# Substitutions in a nanobody designed against a sulfur carrier protein

The target is the molybdopterin synthase sulfur carrier subunit from Alcaligenes.

Target sequence: MTSPLTLRVLYFAQVAERTGQRQENWEWPQEGTVQQWTDALLQRHPNLSDMAGRLHVAVNQFHAKPTDPVRPGDEVAVFEPVTGG

Starting nanobody, numbered sequentially rather than by an antibody scheme: QVQLVESGGGLVQPGGSLRLSCAASGFDFSEYNMNWVRQPPGKGLEWVSGISGEDGTTVYADSVEGRFTIIRDNDKKMVYLQMTSLKTEDTAVYYCAKDLFRGRLFGIGYFDHEGQGTQVTVSS

Predicted starting complex, target first:
Amino acid sequence: MTSPLTLRVLYFAQVAERTGQRQENWEWPQEGTVQQWTDALLQRHPNLSDMAGRLHVAVNQFHAKPTDPVRPGDEVAVFEPVTGG
Amino acid sequence: QVQLVESGGGLVQPGGSLRLSCAASGFDFSEYNMNWVRQPPGKGLEWVSGISGEDGTTVYADSVEGRFTIIRDNDKKMVYLQMTSLKTEDTAVYYCAKDLFRGRLFGIGYFDHEGQGTQVTVSS
Repeated sequence: MTSPLTLRVLYFAQVAERTGQRQENWEWPQEGTVQQWTDALLQRHPNLSDMAGRLHVAVNQFHAKPTDPVRPGDEVAVFEPVTGG
Repeated sequence: QVQLVESGGGLVQPGGSLRLSCAASGFDFSEYNMNWVRQPPGKGLEWVSGISGEDGTTVYADSVEGRFTIIRDNDKKMVYLQMTSLKTEDTAVYYCAKDLFRGRLFGIGYFDHEGQGTQVTVSS
């Protein structure tokens, strides 16, 4: 039996434009937090750094806080909302 | 098949009130967060308010808090925006928007559908 030790990462809106892709498989063998994943995201894609404070994350189609878990096999969506204020 | 139809816009004087309505169909309405966004003349979209499908929690942009109230009726599949103390800067096309994601509402979501909008004009 093969368990996925990866995340399915989905990039929306400006994040997709900045990374040049709409999705990516990530090695993620152990549970971490959304904050830990976000830190890793910025290391992998440093051209996102200027929008880091505006990024929002959903895990398995649910909005997530920085302290929420990200587990192997999860789907992780990251986006900047289209609406500004 | 998702359809959102806004209504209730109009011309009002500053300090006036309006109630916007949004009729929703084509999706499992009670599961999704619903939002109002607006587009002022010559500007981009601005988020106004949201209401959680999970627990009915409401959130508001600072510019409207205390003046606007978002309401949902899951039985009728309706979202409302009760606007009071209207200002000229509230002039915009108002859109009802469905969040792509579920769960707790943190203010800003990612919207996969909007209606065609309803015009609100606040002018003396």

Every structure here, and every verdict on whether a substitution strengthens, weakens or maintains binding, comes from computation rather than measurement.

## Design 1: F101Y

F101Y, in the nanobody's third complementarity-determining region (CDR3), makes predicted binding much weaker. In the starting design, which serves as the parent, F101 nestles among target residues F12, A58, Q61, H63, A77 and F79. With tyrosine, the complex can no longer be modelled reliably. The only addition is a hydroxyl, so this largely nonpolar pocket probably lacks either room or a hydrogen-bond partner for it. F101 stays.

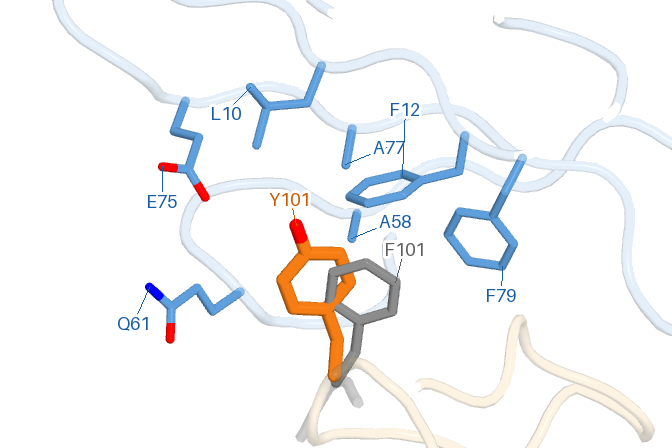
F101Y near target F12, A58, Q61, A77 and F79, with the old side chain in gray, the new one in orange and target residues in blue. These views use one predicted model apiece and draw its polar contacts as dashes; the text goes by what most predictions agree on, which may be fewer bonds.

## Design 2: R104K

With R104K, also in CDR3, predicted binding is about the same. The parent's arginine rests against target K65, bringing two positive charges together. Lysine keeps the charge but leaves K65 and only grazes target H63. The lost packing may be offset by reduced repulsion. The parent is retained.

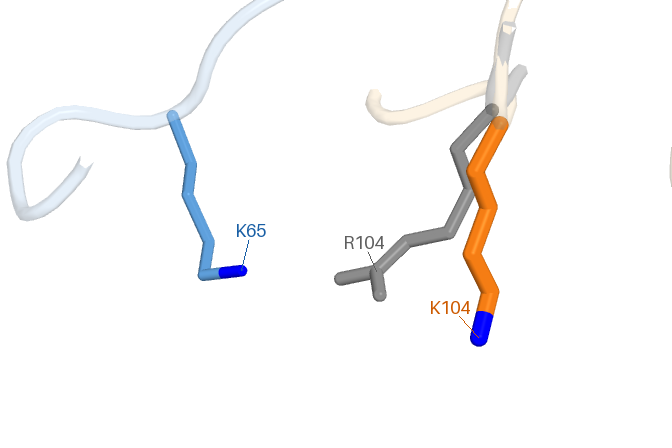
R104K beside target K65.

## Design 3: L100M

The CDR3 substitution L100M comes out ahead in the prediction. Leucine and methionine both lie against target F12, so the contacts alone do not explain the gain. The unbranched, flexible methionine, with its polarizable sulfur, may fit the aromatic ring more closely. This design becomes the parent.

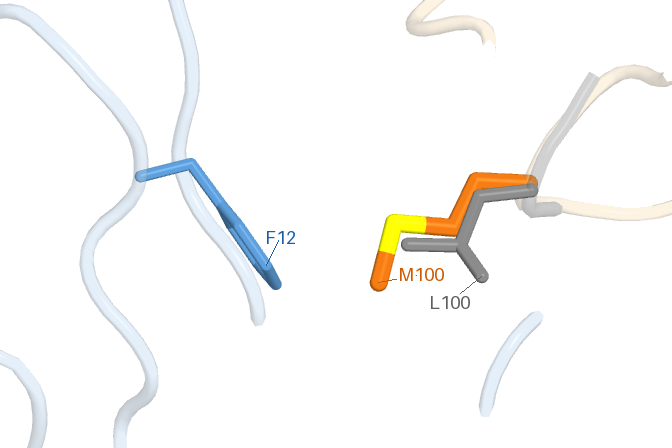
L100M beside target F12.

## Design 4: R104S

R104S leaves predicted binding essentially unchanged. Like lysine, serine gives up the contact with target K65 and merely brushes target H63. Since a small, neutral residue does about as well as arginine, the positive charge appears dispensable. The substitution is not carried forward.

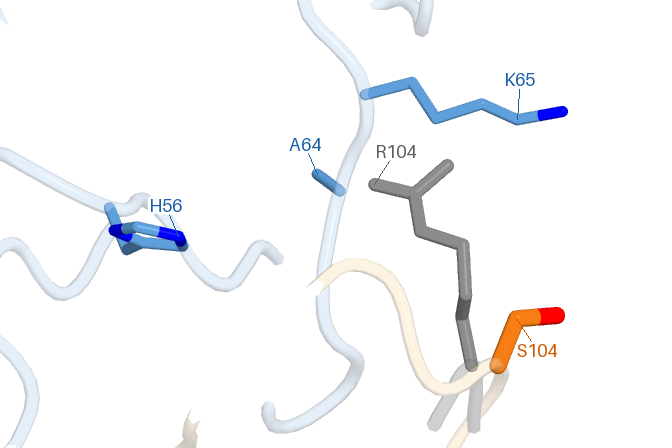
R104S with target H56, A64 and K65.

## Design 5: D99G

Predicted binding is much weaker with D99G, near the base of CDR3. The parent's aspartate forms a hydrogen bond with target H63, whereas the glycine variant has no dependable placement on the target. Glycine removes the bonding group and frees the backbone, and either effect could unsettle the loop that presents F101. D99 is kept.

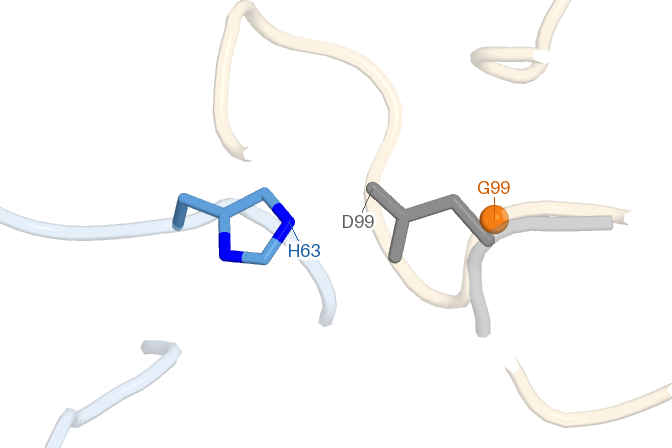
D99G laid onto the parent's pose, beside target H63.

## Design 6: R104W

R104W makes predicted binding stronger. The arginine's like-charge contact with target K65 disappears, yet tryptophan makes no consistent target contact of its own. Nearby, binder L105 gains a contact with target K65, while binder I108 loses one with target T83.

Removing the charge is unlikely to be the whole explanation, because serine does that without benefit. The bulky ring may act indirectly, by favoring a different arrangement of the loop. The new parent carries M100 and W104.

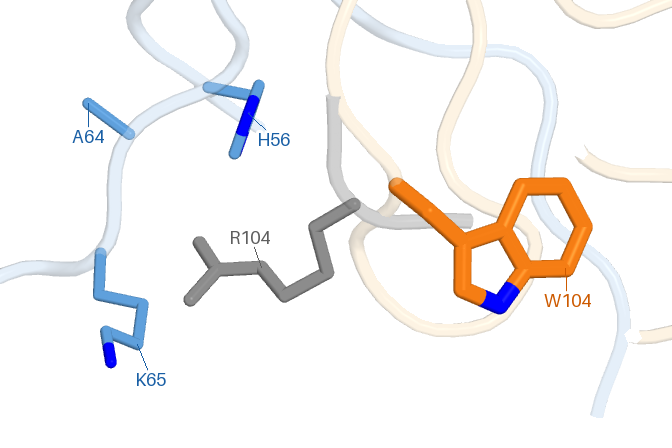
R104W with target H56, A64 and K65.

## Design 7: L105E

L105E, at the next CDR3 position, comes out behind in the prediction. Leucine lies against target H63 and K65, while glutamate leaves both and touches target H56. A salt bridge to K65 might seem likely, but none appears. The loss may reflect the missing H63 contact or the cost of partly burying an unpaired charge. The parent keeps L105.

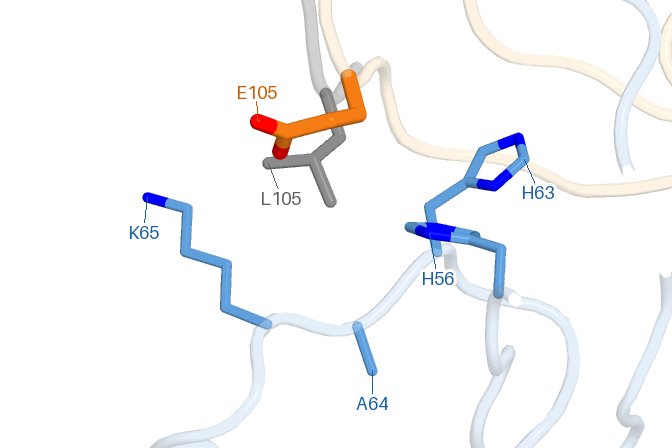
L105E among target H56, H63, A64 and K65.

## Design 8: G103L

With G103L, in the middle of CDR3, predicted binding is much weaker. Glycine makes only glancing contact with target F62 and H63, and the leucine variant yields no trustworthy complex. A residue can matter with little contact: glycine may permit a turn, or a close approach to the target, that a side chain would obstruct. The parent is unchanged.

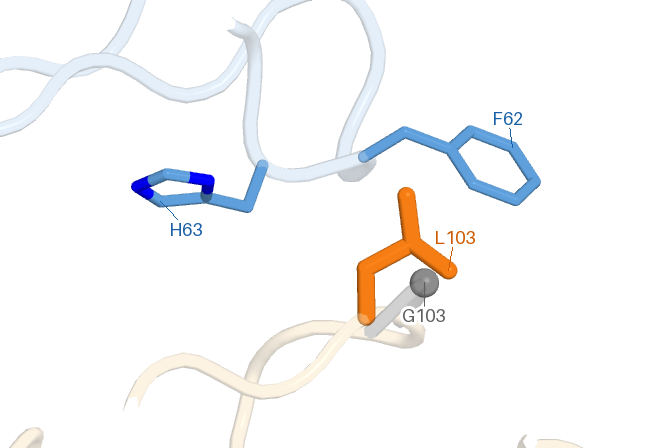
G103L beside target F62 and H63.

## Design 9: F101H

F101H falls far behind the parent in the prediction. Phenylalanine occupies the pocket that includes target F12, A58, A77 and F79, but with histidine the binding mode is uncertain. Histidine is aromatic, though smaller and more polar, which suggests that a flat ring alone does not satisfy this surface. F101 is retained.

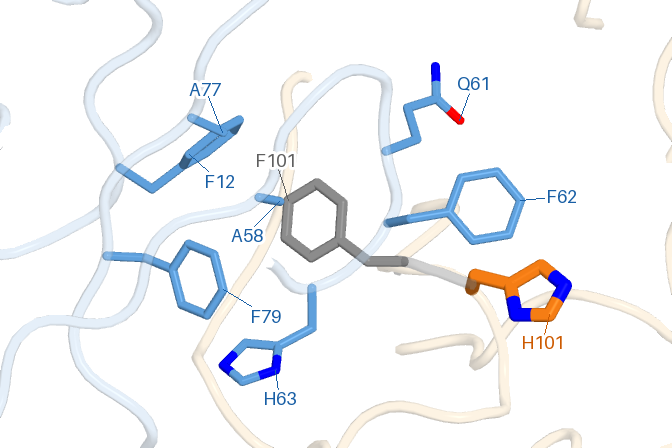
F101H among target F12, A58, Q61, H63, A77 and F79.

## Design 10: F101L

Predicted binding is also much weaker with F101L, and the parent stands. Leucine is hydrophobic but lacks the broad face that phenylalanine offers to the pocket around target F12 and F79, and no reliable complex emerges. Together with tyrosine and histidine, it suggests that the pocket selects for both shape and nonpolar character.

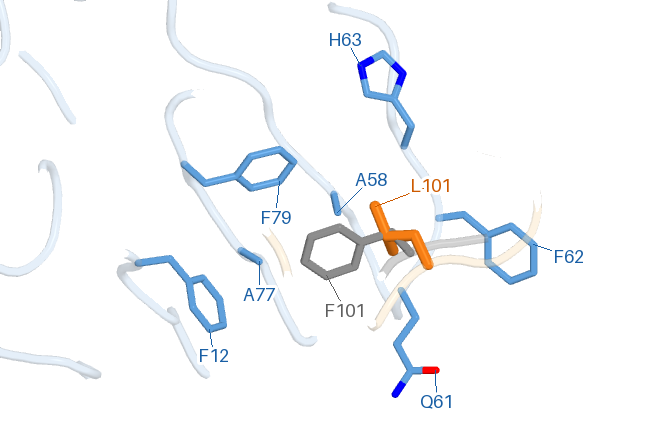
F101L among target F12, A58, Q61, H63, A77 and F79.

## Design 11: R102W

The CDR3 substitution R102W comes out far behind in the prediction. In the parent, R102 forms backbone-to-backbone hydrogen bonds with target Q61 and H63 and leans on target F62. The variant cannot be placed with confidence. Although tryptophan has the same backbone groups, its rigid ring may not lie along F62 in a way that keeps them aligned. R102 stays.

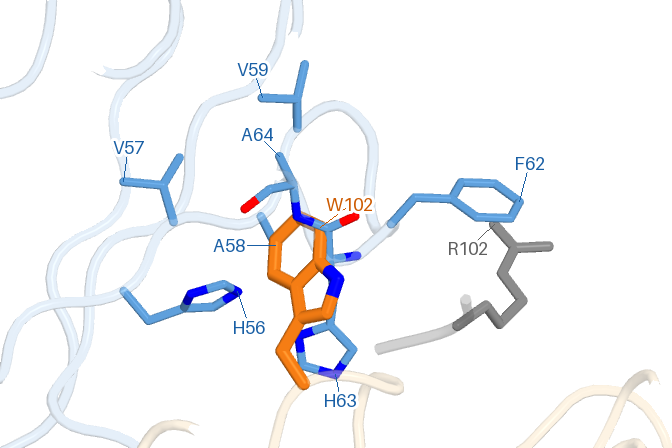
R102W laid onto the parent's pose, near target H56, A58, F62 and H63.

## Design 12: N33A and M100L

Combining N33A in CDR1 with M100L in CDR3 makes predicted binding much weaker. N33 lightly touches target H63, whereas alanine has no lasting target contact. Position 100 meets target F12 with either side chain.

M100L reverses the favorable substitution of design 3 and probably accounts for some of the loss. The size of the drop suggests that N33 also matters, but N33A is not tested alone. Neither substitution is kept.

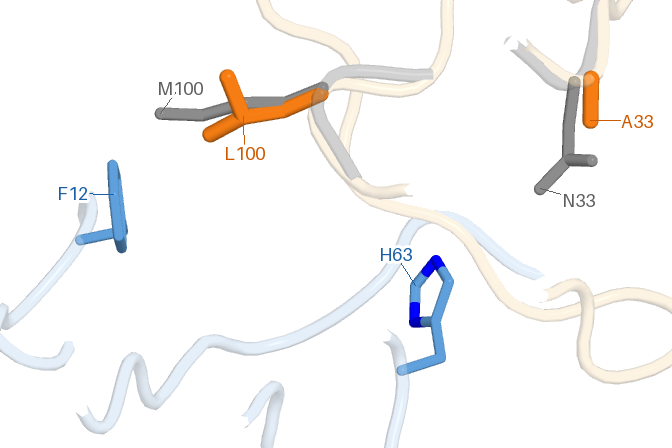
N33A and M100L with target F12 and H63.

## Design 13: G103E and I108G

The CDR3 pair G103E and I108G lands far behind in the prediction. In the parent, G103 skims target F62 and H63, and I108 sits against target H56 and P81. The variant has no well-defined binding mode. Glutamate may crowd the loop at 103, while glycine removes a hydrophobic side chain at 108, but their effects cannot be separated. Both are discarded.

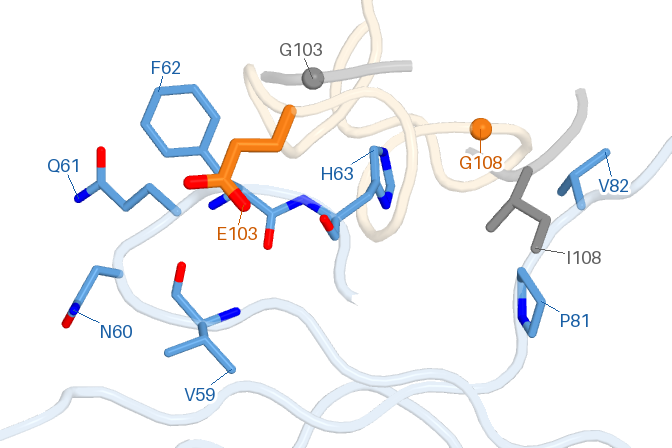
G103E and I108G laid onto the parent's pose, near target Q61, F62, H63, P81 and V82.

## Design 14: D99T and L105V

Predicted binding is much weaker when D99T accompanies L105V. The parent's D99 touches target H63 and hydrogen-bonds to it, while L105 contacts target H63 and K65. The variant's contacts are too uncertain to interpret. Both substitutions introduce branching next to the backbone, and threonine also removes a charge, so either could disturb the fit around H63. The parent is retained.

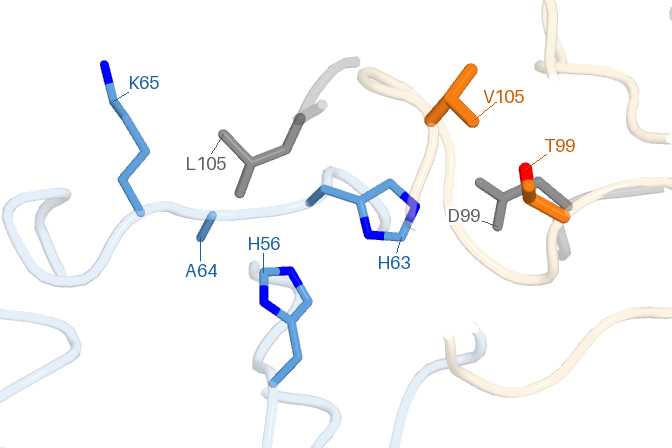
D99T and L105V laid onto the parent's pose, with target H56, H63, A64 and K65.

## Design 15: D99H and L105I

D99H with L105I likewise comes out far behind in the prediction and is dropped. No reliable model shows what becomes of the contacts with target H63 and K65. Histidine replaces a compact carboxylate with a larger ring, while isoleucine keeps leucine's size but alters its shape. Given design 5, losing the aspartate is a plausible cause, although L105I may contribute.

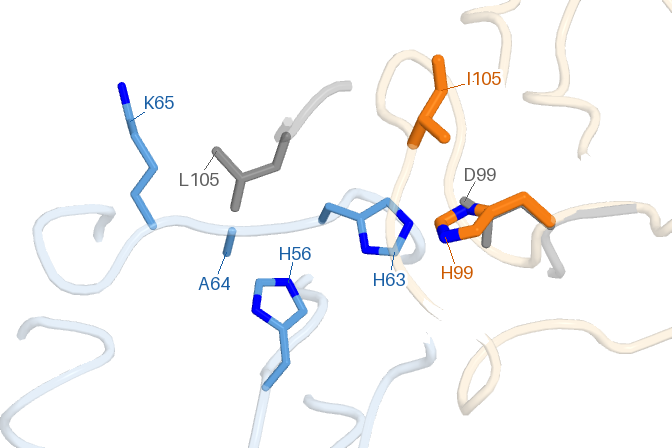
D99H and L105I laid onto the parent's pose, with target H56, H63, A64 and K65.

## Design 16: F101V and R102N

Together, F101V and R102N make predicted binding much weaker. The parent uses these neighbors to fill the target's pocket and pair with the backbone of target Q61 and H63, and the variant finds no convincing position. Valine is probably too small for the pocket, and asparagine offers less surface to target F62, but the loss cannot be assigned to either alone. Neither is adopted.

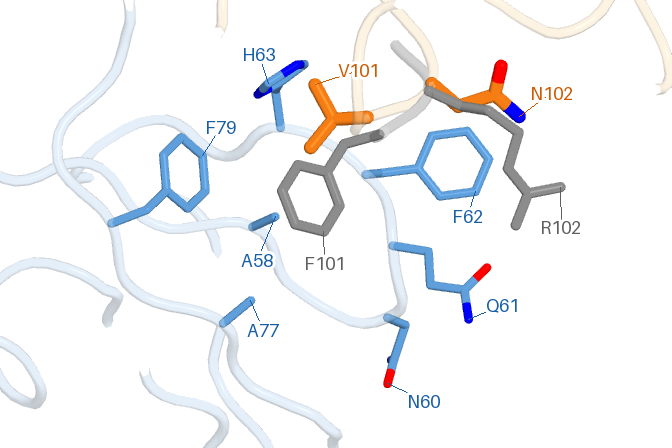
F101V and R102N laid onto the parent's pose, near target A58, Q61, F62, H63, A77 and F79.

## Design 17: R102S

R102S trails far behind the parent in the prediction. Arginine's backbone pairing with target Q61 and H63 gives way to an uncertain binding mode. Since both a small residue and a bulky aromatic one fare poorly, the long, flexible arginine side chain may support that pairing by lying along target F62. R102 is kept.

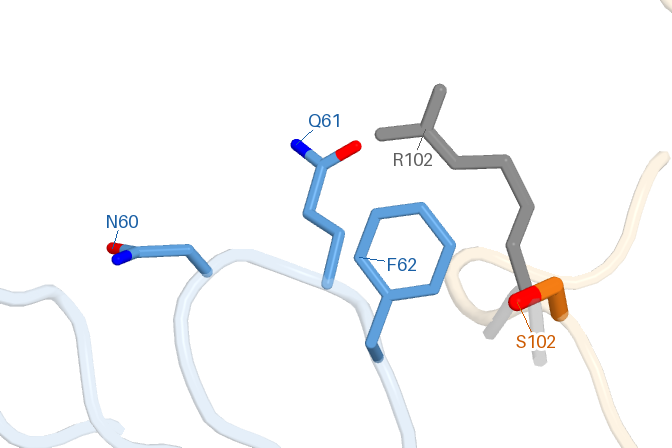
R102S beside target N60, Q61 and F62.

## Design 18: G103F

With G103F, predicted binding is much weaker. Glycine sits at the edge of target F62 and H63, where an added ring might be expected to stack, but the variant gives no dependable complex. As with leucine, limited room or a need for glycine's backbone freedom is the likely reason. The parent is unchanged.

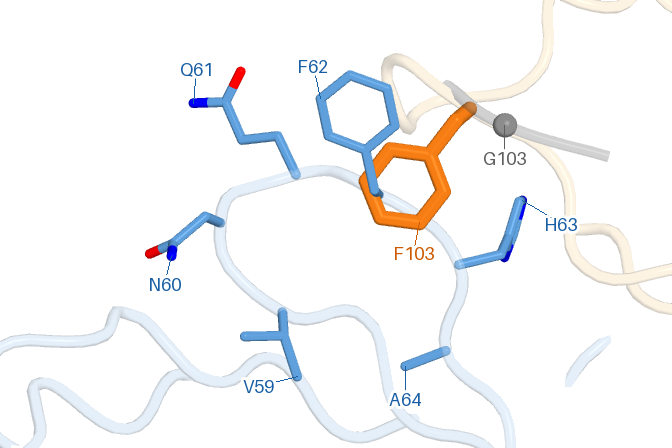
G103F laid onto the parent's pose, near target N60, Q61, F62 and H63.

## Design 19: D28T and L105S

D28T in CDR1 with L105S in CDR3 comes out ahead in the prediction. Position 28 makes no consistent target contact before or after. At 105, serine gives up leucine's contact with target K65 but stays against target H63 and adds a hydrogen bond to it. Elsewhere, binder framework residue E46 gains contacts with target G84 and G85, including a hydrogen bond to the G85 backbone, while binder G109 loses a backbone hydrogen bond with target V82.

A small hydroxyl side chain suits a histidine partner, making the new bond an attractive explanation. However, neither substitution is tested alone, and the distant changes may matter too. Both substitutions are carried forward.

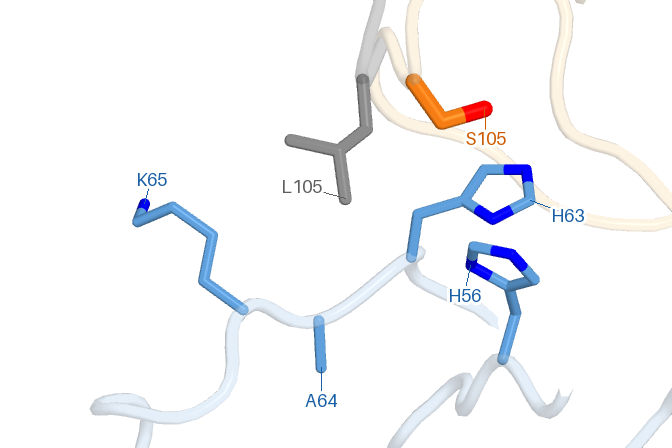
L105S among target H56, H63, A64 and K65.

## What the predictions favor

Design 19 is the best overall, carrying D28T, L100M, R104W and L105S. Its predicted binding is much stronger than that of the starting nanobody, and its interface is modelled with moderate confidence.

Final sequence: QVQLVESGGGLVQPGGSLRLSCAASGFTFSEYNMNWVRQPPGKGLEWVSGISGEDGTTVYADSVEGRFTIIRDNDKKMVYLQMTSLKTEDTAVYYCAKDMFRGWSFGIGYFDHEGQGTQVTVSS

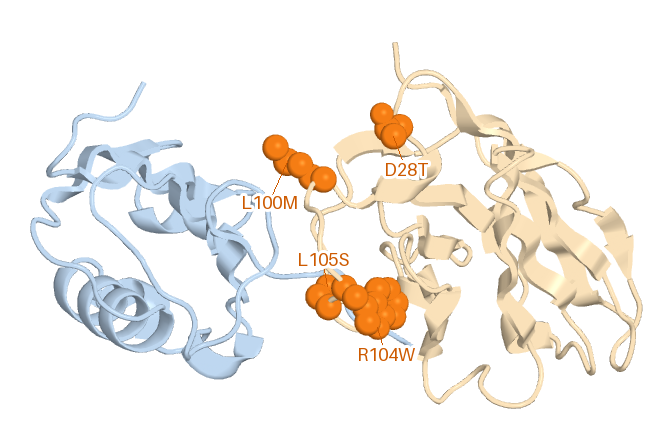
The final complex, with the target in pale blue, the nanobody in pale orange and side chains that differ from the start as orange spheres.

The predictions favor an interface built around CDR3. Phenylalanine at 101 fills the pocket formed by target F12, A58, Q61, H63, A77 and F79. Arginine at 102 pairs with the target backbone and rests on target F62, followed by glycine at 103. Target H63 takes hydrogen bonds from aspartate at 99 and, in the best design, serine at 105.

Around this core, methionine is preferred to leucine at 100, against target F12, and tryptophan is favored at 104, apparently for an indirect effect. Binder I108, Y110 and F111 add hydrophobic contacts, and binder E46 and W47 hold the target's C-terminal tail, although none of these is substituted on its own.

The predictions argue against altering the ring at 101, replacing D99 or R102, adding bulk at 103 or placing glutamate at 105. They favor preserving that core and seeking gains at the more tolerant positions beside it.